Side-chain replacements in a nanobody against an archaeal FeoA protein

The target was a FeoA family protein from Archaea, possibly one domain of a longer chain. The site covered a stretch of beta strands, their neighbouring loops and part of a helix, and the binder was a 123-residue nanobody.

Target sequence: MRRLHELKPGTKAIVLDVEGNTTLKRKLLGMGLTRGAEVRIVRNAPLKDPMEIEVRRYRLTLRKAEAEKVIVEVRE

Starting nanobody: EVQLVESGGGLVQPGGSLTLSCAASGFTVSTNRMAWYRQAPGKKRELVAYIARGGWTWYMDSVKGRFTISRDNAKNSVYLQMNSLRAEDTAVYYCAKYELIRSGSRLGARLYWGQGTLVTVSS

The two are predicted to dock like this:
């Protein structure tokens, strides 16, 4: 289990949990980062902030502070 | 100090059942993220089952409907009930605690592992 912001481009993972306050959790859930969701890391900015991920068929941009709160298991 | 002690492994025939136990000390299992991993010879360690702090559970596809993760607060223990065992379930099974850590301005994660318990499924 790792935090989402630690993953390299091309990595696939499963969302296991989301931490943070109620407002942040609602934002991340609304973006589709729910327990059991599959994600793929598309790219990182040079300083790893922000990062672009793919959830289902959509690409999303996350700040490092947001991605840090998503707990995942790497699938490959 | 965090300690995890797995037990309950053994030799079992295909179709059989085993219950694995993980006795925890140094923390409370009910308020922590707990998991079972397994590692077969020559293979990568893989997540088998996960239980969130709120009790939500997740299983890898090949064990869904056969394996159940649970916890017992009174015994401070985590269990893996394994039913309908198959040869491919042969592995060393590890209990794990997932801890989120802060080091200065960095947020990271640490997995604590037990020593493992061997499960062999063979005719």
């Amino acid at each position: 289990m790792r935090r989402l912001h630690e993953l390299k481009p091309g990595t696939k993972a499963i969302v296991l949990d989301v931490e943070g306050n109620t407002t942040l959790k609602r934002k991340l859930l609304g973006m589709g980062l729910t327990r059991g969701a599959e994600v793929r890391i598309v790219r990182n900015a040079p300083l790893k902030d922000p990062m672009e991920i793919e959830v289902r068929r959509y690409r999303l941009t996350l700040r490092k502070a947001e991605a840090e709160k998503v707990i995942v298991e790497v699938r490959e | 100090e965090v300690q995890l002690v797995e037990s309950g492994g053994g030799l079992v025939q295909p179709g059989g059942s085993l219950t694995l136990s993980c006795a925890a000390s140094g923390f409370t299992v009910s308020t922590n993220r707990m998991a079972w991993y397994r590692q077969a010879p020559g293979k990568k360690r893989e997540l088998v089952a996960y239980i969130a702090r709120g009790g939500w559970t997740w299983y890898m596809d090949s064990v869904k409907g056969r394996f159940t993760i649970s916890r017992d607060n009174a015994k401070n223990s985590v269990y893996l009930q394994m039913n309908s065992l198959r040869a491919e379930d042969t592995a060393v099974y590890y209990c794990a605690k997932y801890e989120l850590i802060r080091s200065g301005s960095r947020l990271g994660a640490r997995l604590y592992w037990g020593q493992g318990t061997l499960v062999t499924v063979s005719s």

None of these nanobodies was made or assayed, so all structures and binding effects are predictions. Numbering is sequential along each chain and follows no antibody scheme.

In the starting model, the binder's CDR2 aromatics gathered around target Leu16, CDR1 faced target Asp17 and Glu19, and CDR3 lay across target Met1, Arg3 and Ile71. Each design made one replacement in the incumbent, meaning the best nanobody up to that point.

The first design was Leu107Ile in CDR3, where the leucine rested against target Arg3 and Glu68. The replacement made predicted binding weaker, so leucine stayed. The variant could not be placed reliably on the target. Isoleucine branches next to the backbone, which may have suited this part of the loop poorly.

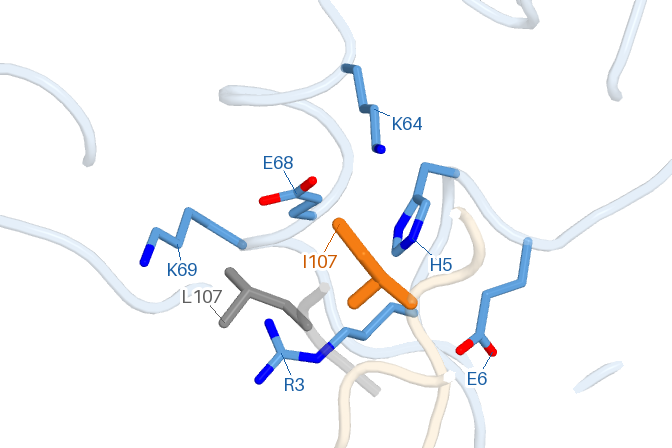
Leu107Ile laid onto the earlier design's pose near target Arg3, Glu68 and Lys69, with the old side chain gray, the new one orange and target residues blue. Here and below, any dashes link polar atoms that lie close in one sampled model; only those that persist from model to model count as bonds in the text.

Tyr98Val replaced a CDR3 tyrosine that touched target Met1 and Ile71. By the model's reckoning, this variant was a stronger binder, and it became the incumbent. Valine reached only Met1, while binder Arg33 lost its salt bridge to target Glu19 and its contact with Ile71. Those losses do not explain the gain, though a smaller side chain may have relieved crowding.

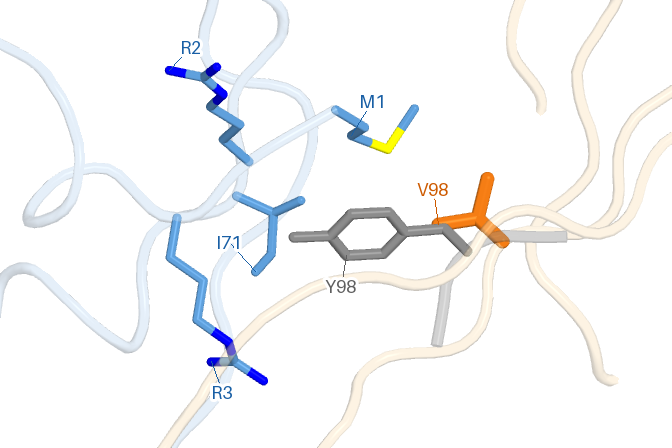
Tyr98Val with target Met1, Arg2, Arg3 and Ile71.

Leu100Tyr changed a CDR3 leucine lying against target Glu19 and Ile71. It was computed to be a strongly affinity-reducing change and was dropped. No dependable bound arrangement emerged, so it is only a guess that the larger ring was hard to accommodate in this version of the nanobody.

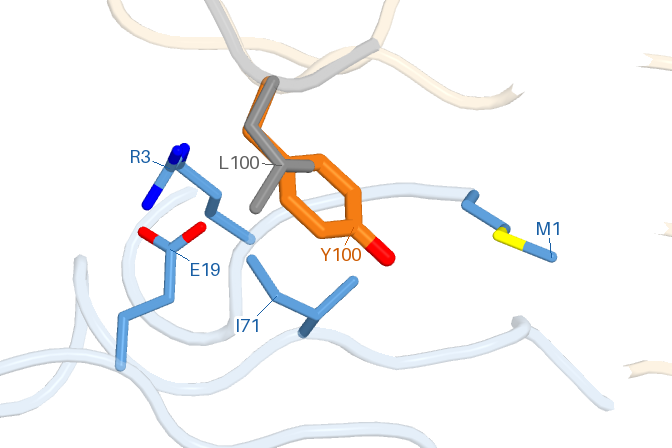
Leu100Tyr with target Met1, Arg3, Glu19 and Ile71.

In CDR2, Tyr50Leu replaced a tyrosine that contacted target Met1 and Leu16 and hydrogen-bonded to Asp17. This made predicted binding far weaker, and tyrosine was retained. The model gave no trustworthy placement. Leucine has neither a flat ring nor a hydroxyl, so it probably could not serve both the hydrophobic patch and the adjacent acid.

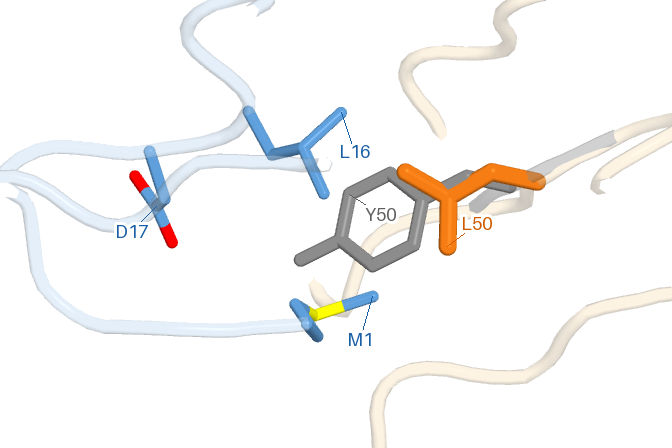
Tyr50Leu beside target Met1, Leu16 and Asp17.

Ile101Leu altered a CDR3 residue that only grazed target Arg3. The model rated the variant about as good a binder as the incumbent, which stayed in place. Leu101 made a backbone hydrogen bond to Arg3, and binder Arg102 no longer sat near the like-charged target Lys69. However, binder Leu107 lost contact with target Arg3 and Glu68, so gains and losses may have cancelled.

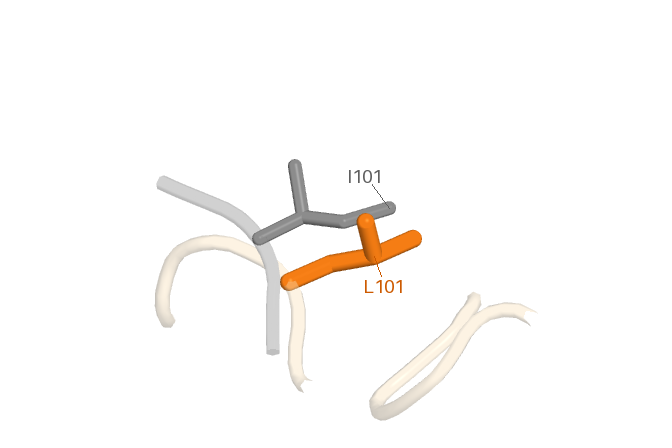
Ile101Leu, with no target residue close enough to be drawn.

Ala109Ile, also in CDR3, replaced an alanine that just brushed target Met1. This was a predicted affinity-enhancing change and was carried forward. Isoleucine nestled against target Met1, Arg2, Arg3 and Ile71. Elsewhere, binder Arg33 gained packing against target Asp17, and binder Trp58 lost contact with target Ile14. The larger aliphatic group likely filled space beside the target's N-terminus, where even the arginines offer hydrocarbon stems to lean on.

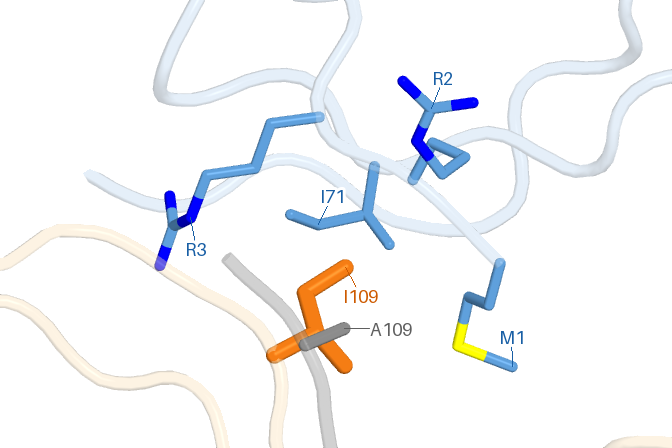
Ala109Ile with target Met1, Arg2, Arg3 and Ile71.

Leu107Met returned to the CDR3 leucine beside target Arg3 and Glu68. Modelled binding was essentially no different, and the replacement was not kept. Methionine preserved those contacts and also reached target Lys69. Like leucine, it has no branch next to the backbone, which may be why it was tolerated where isoleucine was not.

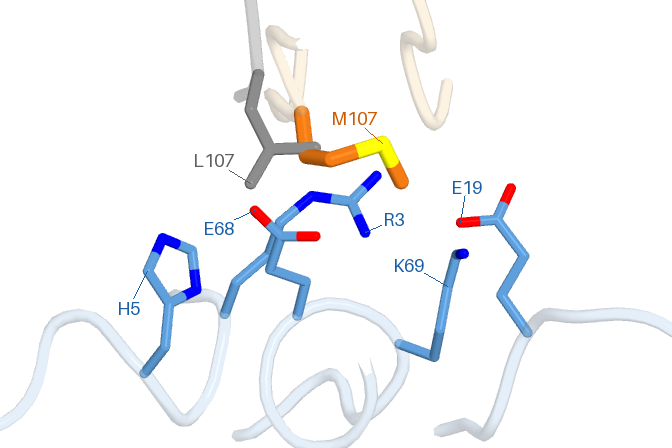
Leu107Met near target Arg3, Glu68 and Lys69.

Gly54Asp added a side chain at a CDR2 position with no lasting target contact. The variant was predicted to be a stronger binder and took over as incumbent. Asp54 formed a salt bridge with target Arg35, and binder Trp58 regained its contact with target Ile14. The likely benefit was giving a charge partner to an arginine that already lay against binder Trp56.

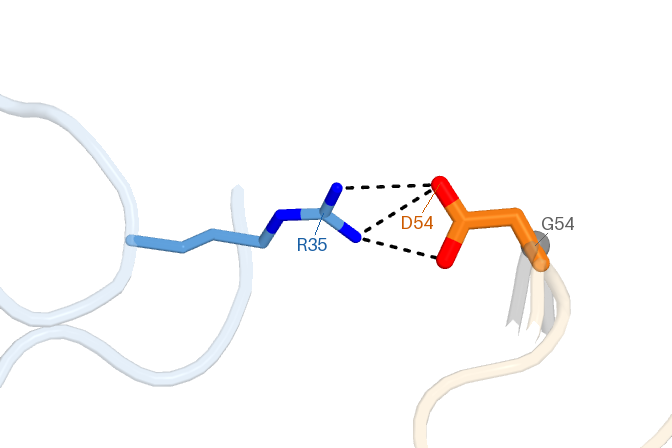
Gly54Asp with target Arg35.

Leu100Ile put an isomer in place of the CDR3 leucine touching target Glu19 and Ile71. In the computed complex this was an affinity-reducing change, so leucine remained. Isoleucine touched the same residues, but contacts around it shifted. Binder Gly108 lost its backbone hydrogen bond to target Arg3, while binder Leu107 gained such a bond and lost contact with target Glu68. Binder Arg106 also came near the like-charged Arg3. The altered branching may have disturbed the loop enough to outweigh a restored salt bridge between binder Arg33 and target Glu19.

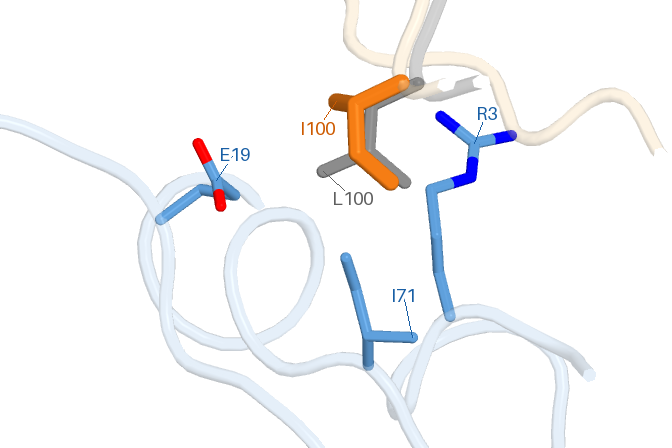
Leu100Ile beside target Arg3, Glu19 and Ile71.

Asp54Tyr exchanged the CDR2 aspartate paired with target Arg35 for an aromatic residue. It made predicted binding much weaker and was set aside. Tyrosine found no stable contact with the target. Aromatic rings can stack against arginine, but this position apparently depended on the negative charge.

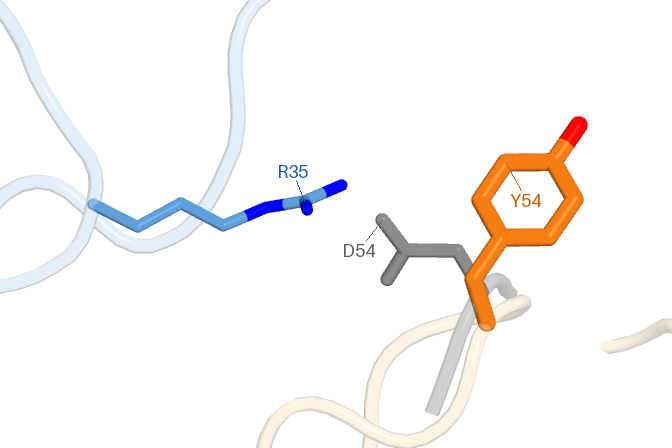
Asp54Tyr with target Arg35.

In CDR1, Arg33Tyr replaced the arginine that formed a salt bridge with target Asp17. By the model's reckoning, the variant was a weaker binder than the incumbent, so arginine stayed. Tyr33 touched Asp17 and hydrogen-bonded to it, but binder Tyr50 lost its own hydrogen bond to that residue, and binder Trp56 lost contact with target Gly36. A neutral donor seemed a poor substitute for a charge pair.

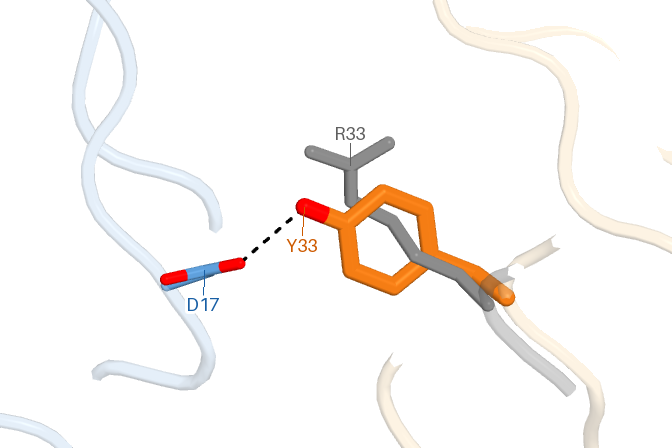
Arg33Tyr with target Asp17.

Leu100Tyr then came up again, now in a nanobody carrying Ile109 and Asp54, with the leucine still against target Glu19 and Ile71. It was computed to be roughly affinity-neutral and was not adopted. Tyrosine kept those contacts, reached target Asp17 and hydrogen-bonded to it, while binder Tyr50 lost its bond there, perhaps an even trade. The same replacement had fared far worse earlier. The intervening changes may have steadied the complex enough to accept the ring, though neither can be credited alone.

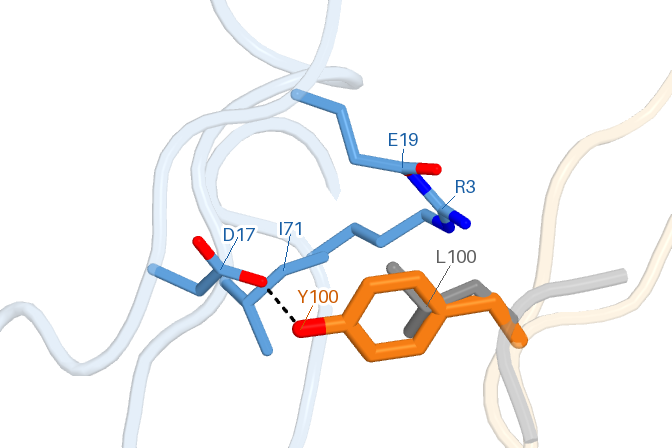
Leu100Tyr with target Arg3, Asp17, Glu19 and Ile71.

Asp54Leu swapped the CDR2 partner of target Arg35 for a nonpolar residue of similar shape. This made modelled binding far weaker, and aspartate was kept. Leucine made no persistent target contact. Binder Trp56 also lost contact with target Gly36, although binder Tyr50 gained packing against target Asp17. Together with the tyrosine result, this suggested that the carboxylate mattered and that bulk could not stand in for it.

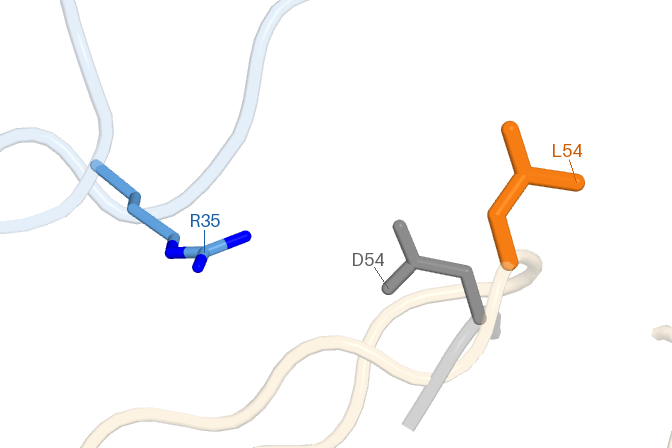
Asp54Leu with target Arg35.

Arg33Asp reversed the charge of the CDR1 residue paired with target Asp17. The variant was predicted to be a far weaker binder than the incumbent and was discarded. Its position on the target could not be modelled with confidence. Most likely, an attraction had turned into repulsion between neighbouring acids.

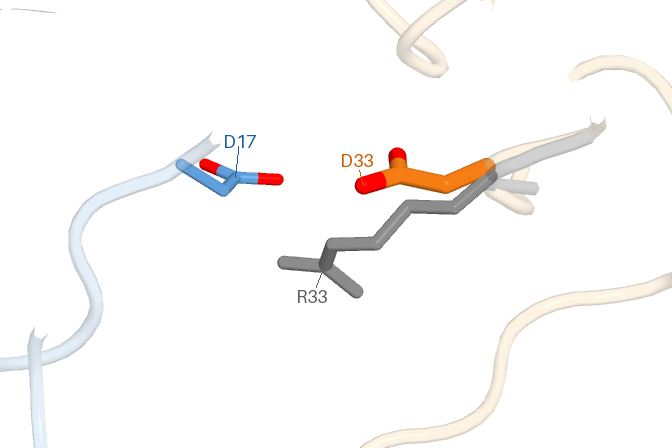
Arg33Asp laid onto the earlier design's pose, with target Asp17.

Ile109Tyr replaced the CDR3 isoleucine sitting among target Met1, Arg2, Arg3 and Ile71. The model scored it as a strongly affinity-reducing change, so isoleucine stayed. Tyrosine touched Met1 and hydrogen-bonded to its backbone but gave up the other contacts. Its long, flat ring probably could not settle into the space that a compact aliphatic group had filled.

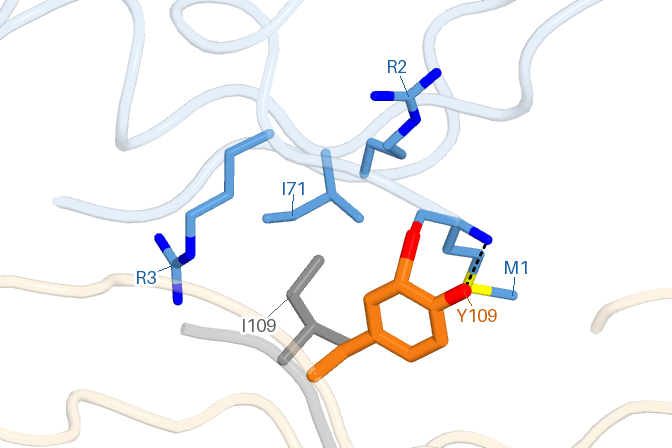
Ile109Tyr with target Met1, Arg2, Arg3 and Ile71.

Arg33Leu put a hydrophobic residue in place of the CDR1 arginine that bridged to target Asp17. It made predicted binding weaker, and the incumbent stood. Leucine scarcely reached Asp17. The pattern at this position pointed to charge, since both neutral replacements did harm and the acidic one did more.

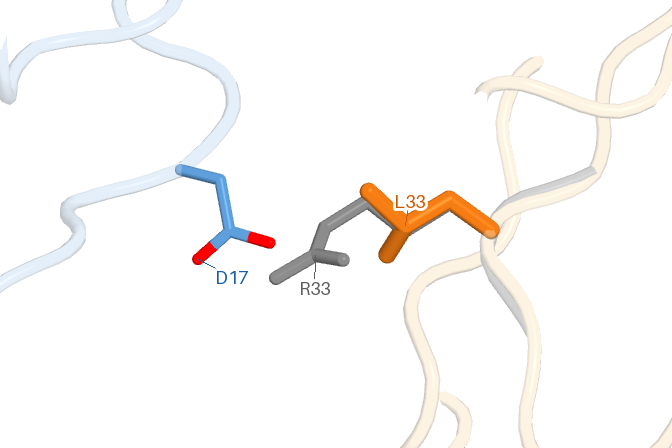
Arg33Leu with target Asp17.

The best design overall carried Tyr98Val, Ala109Ile and Gly54Asp. It was predicted to bind far better than the starting nanobody, and its interface was modelled with confidence.

Final nanobody: EVQLVESGGGLVQPGGSLTLSCAASGFTVSTNRMAWYRQAPGKKRELVAYIARDGWTWYMDSVKGRFTISRDNAKNSVYLQMNSLRAEDTAVYYCAKVELIRSGSRLGIRLYWGQGTLVTVSS

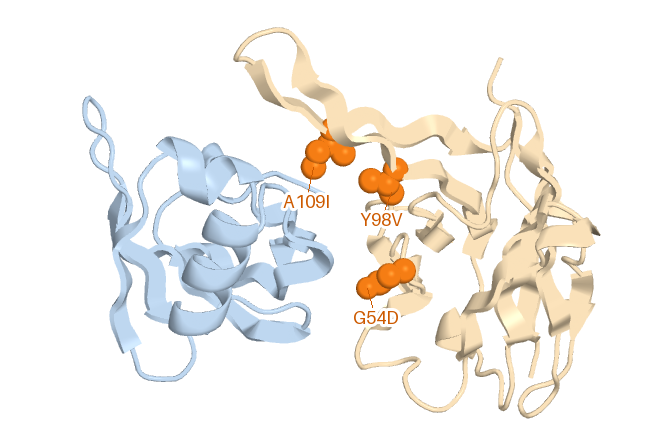
The whole final complex, with the target pale blue, the binder pale orange and the side chains that differ from the start shown as orange spheres.

Against this target, the predictions favored a hydrophobic centre over target Met1, Leu16 and Ile71, bordered by matched charges. On the binder, that meant arginine at 33 facing target Asp17, aspartate at 54 facing target Arg35, and tyrosine at 50 supplying both a ring and a hydrogen bond. The final model also placed binder Trp56 and Trp58 around target Leu16, binder Leu47 against target Glu73, binder Asp61 in a salt bridge with target Arg75, and the backbone of binder Gly108 in a hydrogen bond with target Arg3, though none of those positions was varied.

In CDR3, the predictions favored aliphatic side chains of particular shapes: valine at 98, leucine at 100, leucine or methionine at 107, and isoleucine at 109. They argued against tyrosine at 98 or 109 and isoleucine at 100 or 107, while tyrosine at 100 was at best neutral and depended on the rest of the nanobody. Outside that loop, the replacements to avoid were leucine at 50, bulky uncharged residues at 54, and those that removed or, worse, reversed the positive charge at 33.